Target, the large ribosomal subunit protein eL18: MKRTGSTNSHLRKLISLLKKQERPLWHAVAEELEGPSRKRPHVNLYKIDKYTNDGDIVVVPGKVLGIGKLSHKVTVIALDFSASALNKIRKSGSNALPLTEGINAINKGATVRLMKG

Starting design, an 85-residue minibinder: GNLLPLSYDELKKLHGRKIMTPEGPHYIIVFEGEKGNPIVFLEDKEKDVYLAAAQASYDPDKDALVFSLSEDDSVAITVPIKEVQ

A model of the two together, with the target as the first chain:
Amino acid sequence: MKRTGSTNSHLRKLISLLKKQERPLWHAVAEELEGPSRKRPHVNLYKIDKYTNDGDIVVVPGKVLGIGKLSHKVTVIALDFSASALNKIRKSGSNALPLTEGINAINKGATVRLMKG
Amino acid sequence: GNLLPLSYDELKKLHGRKIMTPEGPHYIIVFEGEKGNPIVFLEDKEKDVYLAAAQASYDPDKDALVFSLSEDDSVAITVPIKEVQ
Repeated sequence: MKRTGSTNSHLRKLISLLKKQERPLWHAVAEELEGPSRKRPHVNLYKIDKYTNDGDIVVVPGKVLGIGKLSHKVTVIALDFSASALNKIRKSGSNALPLTEGINAINKGATVRLMKG
Repeated sequence: GNLLPLSYDELKKLHGRKIMTPEGPHYIIVFEGEKGNPIVFLEDKEKDVYLAAAQASYDPDKDALVFSLSEDDSVAITVPIKEVQ
């Protein structure tokens, strides 16, 4: 058992899945998830809105929080979302995806940004 | 153009070096992935935001690094070697 302990077998399966991907991006996400959970990023919508362009993919190896709004269309892929964040993302016409679904959702022409804080 | 993909061993020599992009200064961040495949990000330290490079290559005609930011190479950053800090 790695240093995350045995409290979340779903997380361990997710990490294994991410490490099997050919894209190096997902290996980096897996490494972030192997660290302590309290060190994982919490990223609010206002930061996503400010630092992304329309059509971008944003990956958060942690939790997306609902302060702010999205003024353009992005796809947000994260470990977790607050209920407020999910609601606002959907109302803005953007996409919110868990990491398991996000692996296959990246448009080949899209710029991908990793947000760790 | 004839872009030559860079190996992890070649890229790790660039780790921590600074380049200028249209969005401002970024630092080259290189990790070793599975099977020796490189993982490359361009870090904006002020914003704590990372651009994921789908591929990092060398363009011998321009003597430049090319960081593809999309899988289809439609978005890329080209940096002449002499401008890498």

The site centres on a target strand, V112 to M115, which pairs with the binder's fourth strand through backbone hydrogen bonds. Around it, the target offers a helical patch that includes P24, L25 and A28, another with K47 and Y51, and loops bearing the positively charged R23 and K108. All structures and outcomes here are computed estimates, and none has been measured.

How would you characterise the impact of the binder mutations D48S and Y50H on the modelled bound state?

Prediction: It is destabilised relative to the starting design, which remains the baseline. On the fourth strand, binder Y50 pairs with the backbone of target L114 and lies against K116, while D48 only grazes the target. The candidate has no reliable pose, and neither mutation can be blamed separately.

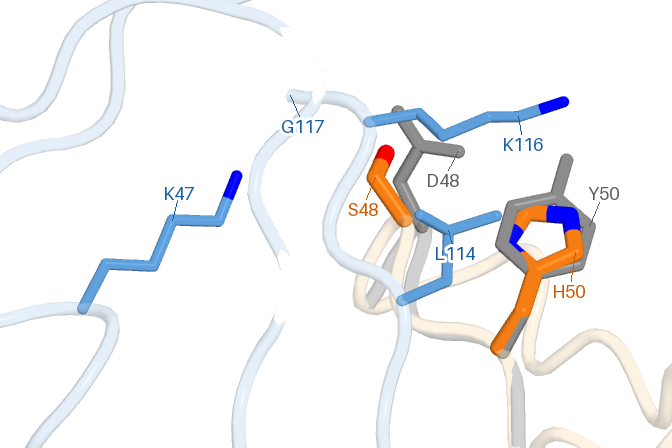
D48S and Y50H near target K47, L114, K116 and G117, with old side chains in gray, new ones in orange and target residues in blue. These views use one predicted model apiece and draw its polar contacts as dashes; the text follows the consensus of the predictions, so the two can differ.

Is the N37M candidate expected to bind more tightly than the baseline?

Prediction: Yes, much more tightly, and N37M is carried forward. Binder N37, on the third strand, has no lasting contact, whereas methionine rests on target P24 and H27. Covering these rings with a flexible, nonpolar chain probably outweighs the lost contact between binder E34 and target H27.

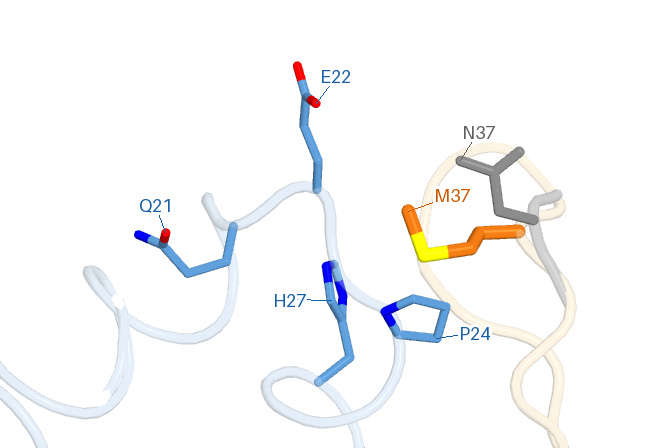
N37M beside target Q21, E22, P24 and H27.

Up, down, or flat: predicted binding after M37R?

Prediction: Sharply down. Arginine gives up methionine's contacts with target P24 and H27 and only brushes E22, while binder E71 stops packing against target R23. The likely cost is packing lost with nothing firm in exchange.

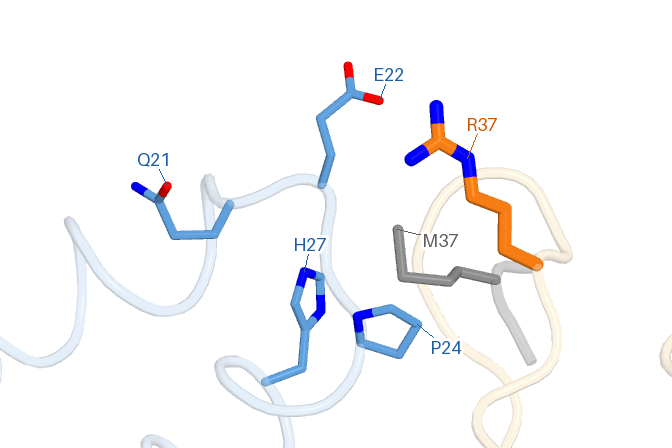
M37R beside target Q21, E22, P24 and H27.

Following K47G, how does the binder's computed binding compare with the baseline's?

Prediction: It is far worse. Binder K47, in a loop, lies against target Y51 and makes a backbone hydrogen bond to the target's own K47. Glycine removes the side chain and may loosen the loop, though the candidate's pose is too uncertain to confirm this.

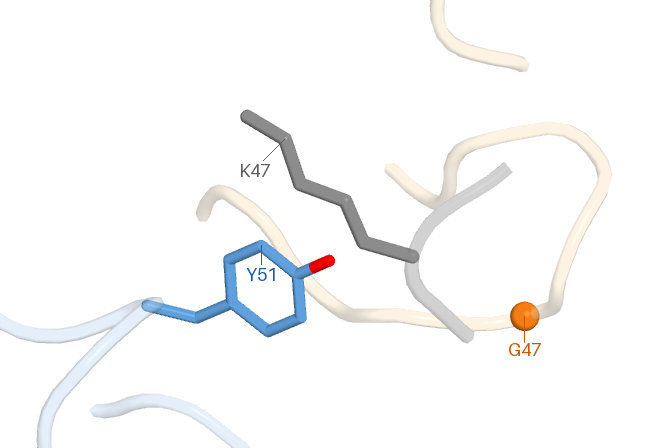
K47G near target Y51, with the candidate laid onto the baseline's pose.

Suppose someone swaps in E71R. Would that be an upgrade for predicted binding?

Prediction: No, a downgrade. Binder E71, in a loop, forms a salt bridge with target R23. Arginine keeps the backbone pairing with target K108 and adds a hydrogen bond to the I106 backbone, but puts a positive charge beside R23. That reversal seems to dominate, even though binder E34 gains a salt bridge with target K19.

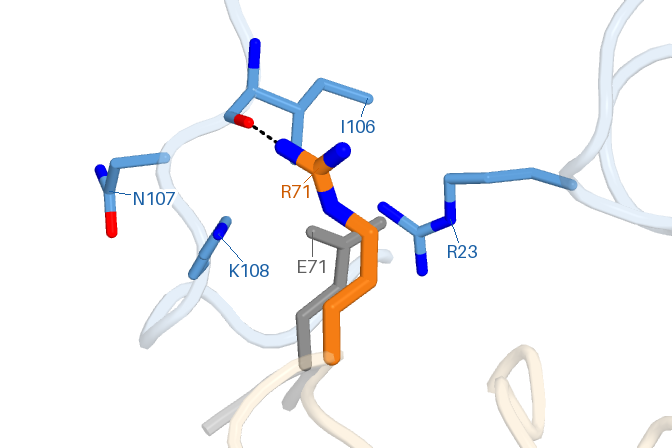
E71R among target R23, I106, N107 and K108.

Is K47M bad news for modelled binding?

Prediction: Yes, very bad news. Like lysine, methionine rests against target Y51 and keeps the backbone hydrogen bond to target K47, so the contacts do not explain the drop.

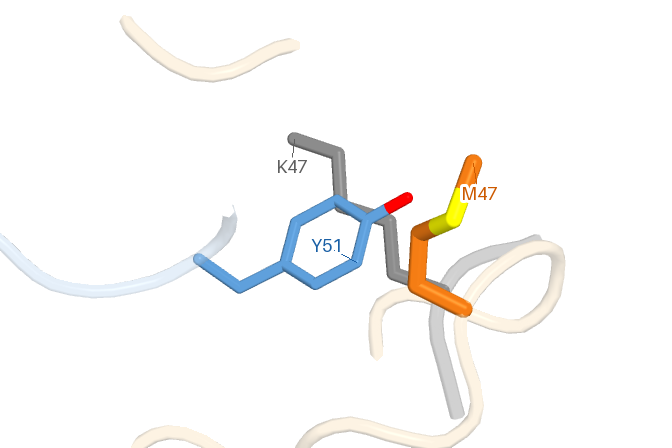
K47M next to target Y51.

What does L69F do to the computed bound state?

Prediction: It is strongly destabilised. Binder L69 sits in a loop against target T111, and with phenylalanine the binder cannot be placed reliably. The larger, rigid ring may not fit the space that leucine fills.

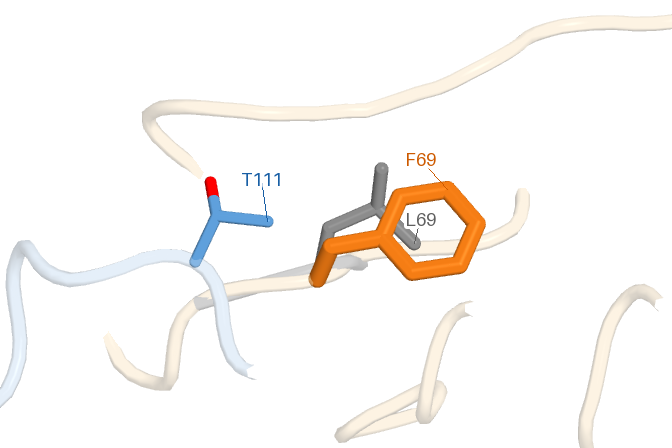
L69F next to target T111.

Is the E34S candidate predicted to hold the target more tightly than the baseline does?

Prediction: No, about as tightly, so the baseline stays. Both residues at this second-strand position only skim target K19 and H27, which suggests that little depends on them. Binder D72 gains a hydrogen bond to the backbone of target G109, without evident benefit.

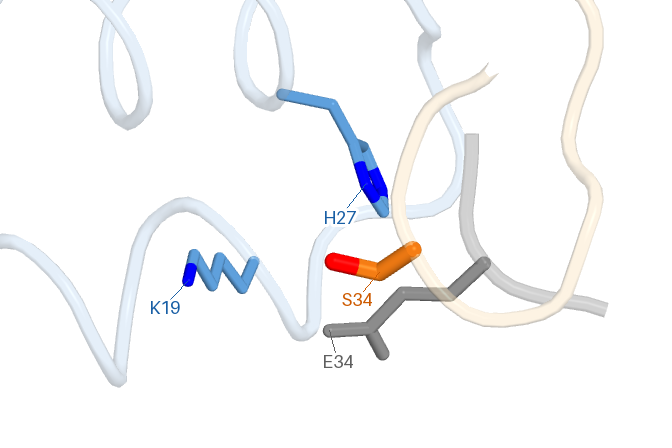
E34S near target K19 and H27.

Up, down, or flat: expected binding after M37Y together with D48T?

Prediction: Far down. Tyrosine holds no steady contact where methionine covers target P24 and H27. Binder T48 pairs with the backbone of target K116 and touches G117, but neighbouring binder K47 loses its hold on target K47 and Y51. Either loss could contribute, and the two mutations cannot be separated here.

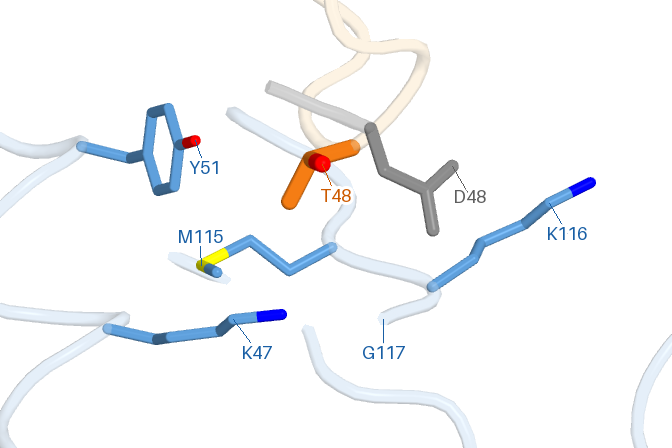
D48T among target K47, Y51, M115, K116 and G117.

Following F31R, how does the binder compare with the baseline in predicted binding?

Prediction: It binds better, and F31R joins the baseline. Binder F31, on the second strand, makes no stable contact, while arginine just reaches target E31. Their opposite charges plausibly help, as may new packing of binder E34 on target H27 and binder I39 on target A28.

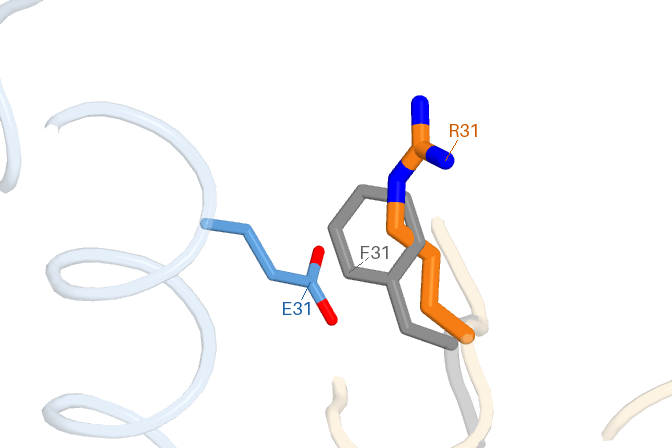
F31R near target E31.

Would swapping in D48I be an upgrade for computed binding?

Prediction: No, a downgrade. Where aspartate hardly meets the target, isoleucine leans on target Y51 and pairs with the K116 backbone. However, binder K47 loses its contacts with target K47 and Y51, as in the candidate containing D48T. These gains at position 48 appear to come at its neighbour's expense.

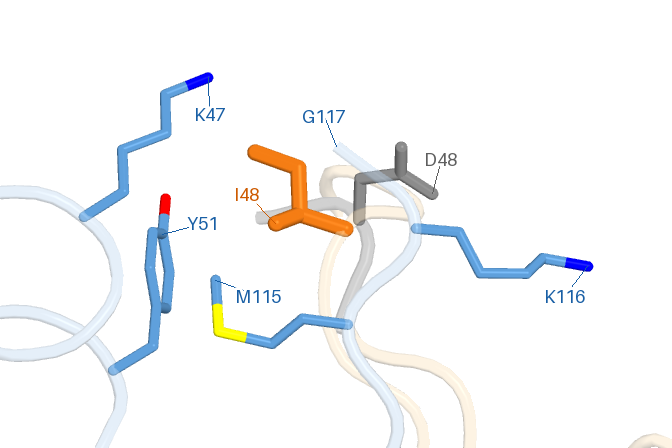
D48I among target K47, Y51, M115, K116 and G117.

Does F41L spell bad news for predicted binding?

Prediction: No, neither good nor bad, and F41 stays. This third-strand ring lies against target L25, A28 and L114, whereas leucine only grazes L114. The contacts do not explain why so much packing can go at so little cost.

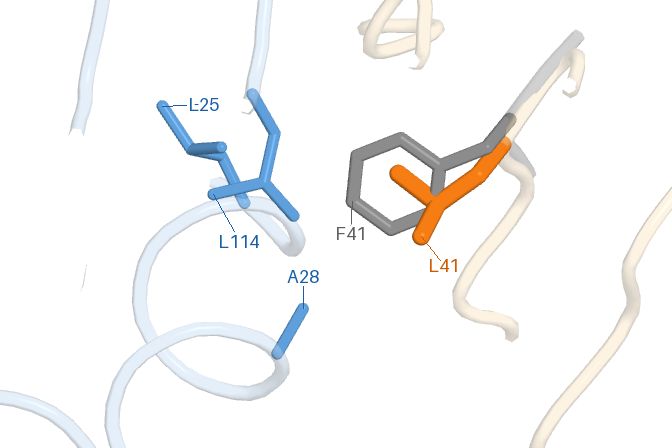
F41L facing target L25, A28 and L114.

How would you characterise the joint impact of E71D and D72P on the modelled bound state?

Prediction: It is destabilised. Both original loop residues pair with the backbone of target K108, and these bonds disappear along with the salt bridge to R23. Aspartate is shorter and proline lacks a backbone NH, so either could be responsible. Binder S70 picks up contacts with target R23, G109 and A110, but binder I39 leaves target A28 and binder K47 loses its hydrogen bond.

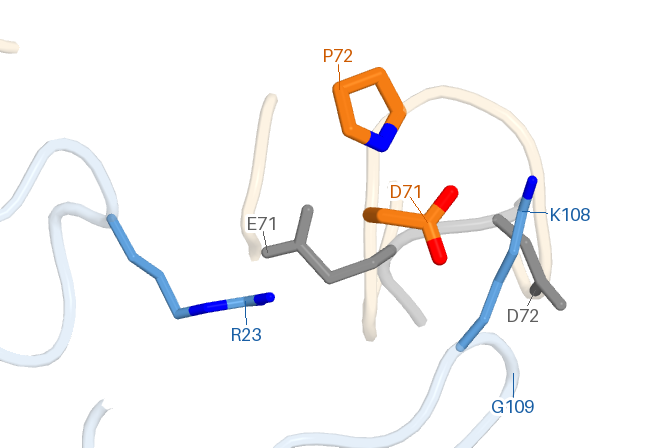
E71D and D72P beside target R23, K108 and G109.

Is a candidate with A53V and D73G expected to bind more tightly than the baseline?

Prediction: Yes, more tightly, and both mutations are carried forward. Neither loop position has a steady target contact before or after, and packing is lost between binder E34 and target H27 and between binder Y50 and target L114. The contacts leave the gain unexplained, and neither mutation can take sole credit.

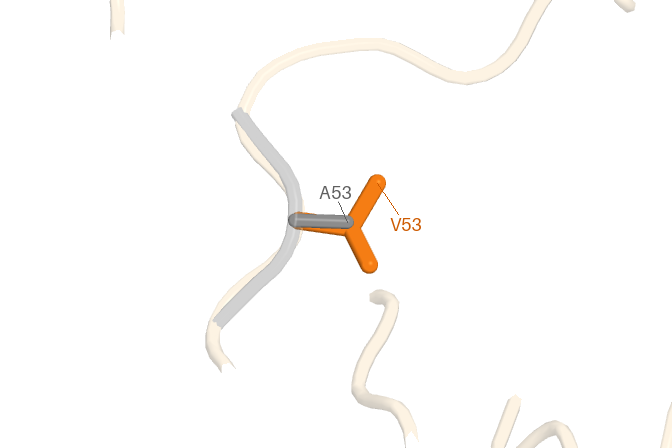
A53V, with no target residue close enough to draw.

Up, down, or flat: computed binding after L69K and V75I?

Prediction: Steeply down. Lysine only brushes target A110 and T111, losing leucine's snug contact with T111, while loop position 75 skims G109 and T111 either way. Binder M37 also leaves target H27, and binder E34 trades its salt bridge with target K19 for contact with H27. Given L69F, position 69 is the likelier cause, though V75I is not ruled out.

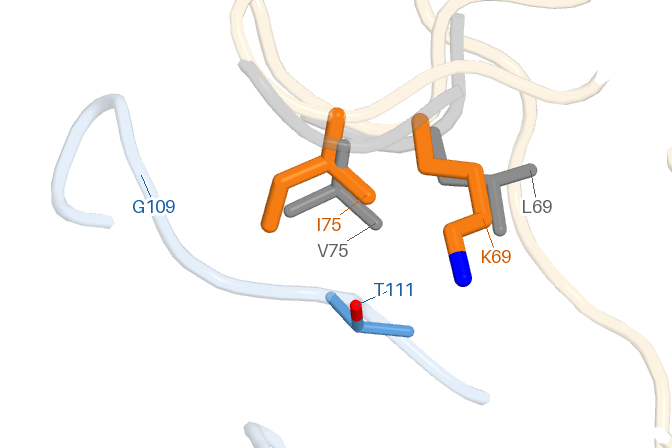
L69K and V75I near target G109 and T111.

Following E32Q, how does modelled binding compare with the baseline's?

Prediction: It is comparable, and the baseline is unchanged. Binder E32, on the second strand, just grazes target E31, and glutamine makes no lasting contact. Removing the negative charge brings no clear benefit, even with a new backbone hydrogen bond from binder D48 to target K47.

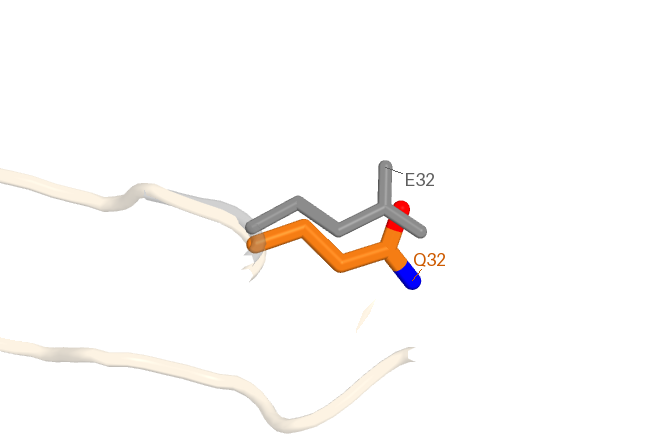
E32Q, with no target residue near enough to show.

Suppose E32Y goes in instead. Is that an upgrade for expected binding?

Prediction: No, more of a wash, so E32 stays. Tyrosine loses the faint contact with target E31 and finds no steady partner, suggesting that this position lies outside the working interface.

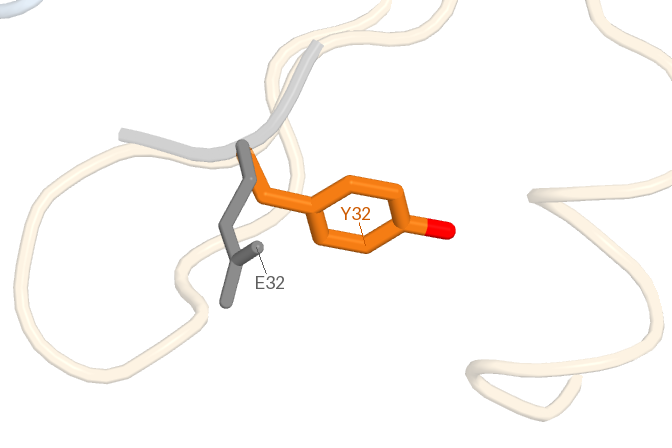
E32Y, with no target residue within drawing range.

With F31R, A53V and D73G now in the baseline, is M37R bad news for predicted binding?

Prediction: No, neither good nor bad, and methionine stays. Arginine again gives up target P24 and H27, but this time forms a salt bridge with E22 and a hydrogen bond to its backbone. Binder E34 moves from target K19 to H27, and binder E71 packs against target R23. These contacts may supply the compensation missing from the earlier M37R candidate, so a mutation's effect can depend on its background.

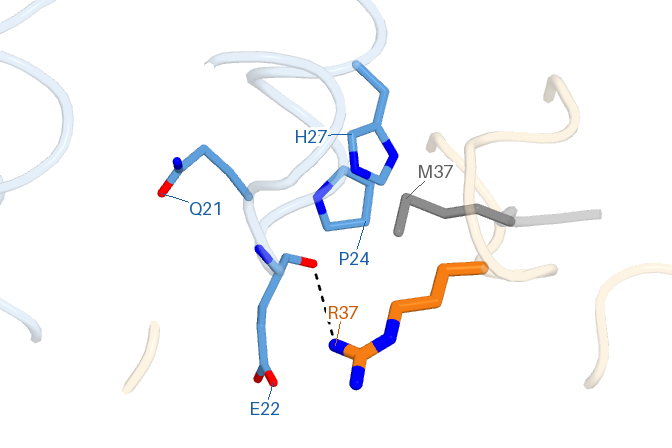
M37R near target Q21, E22, P24 and H27.

The best design overall carries F31R, N37M, A53V and D73G and is predicted to bind far better than the start: GNLLPLSYDELKKLHGRKIMTPEGPHYIIVREGEKGMPIVFLEDKEKDVYLAVAQASYDPDKDALVFSLSEDGSVAITVPIKEVQ

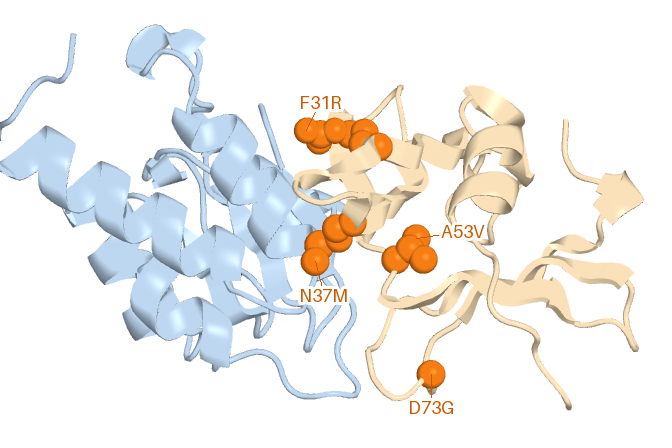
The whole final complex, with the target in pale blue, the binder in pale orange and side chains that differ from the start as orange spheres.

Against this target, the predictions favor a binder anchored by backbone pairing: binder Y50 and A52 with target L114 and V112, and binder E71 and D72 with target K108. Around that frame they favor methionine at 37 over target P24 and H27, lysine at 47 against target Y51, and leucine at 69 against target T111. Binder I39, F41, V49 and L51 add nonpolar packing, with leucine tolerated at 41.

They also favor complementary charges, with glutamate at 71 facing target R23 and arginine at 31 facing target E31. Both form salt bridges in the final model, as does binder E23 with target R113. Positions 32 and 34 tolerate the replacements tried, and V53 with G73 is favored as a pair, for unclear reasons.

The predictions argue against a positive charge at 71, glycine or methionine at 47, a bulky ring at 69, and changes at 48 that cost binder K47 its contacts. They also disfavor giving up the packing at 37 unless other contacts replace it.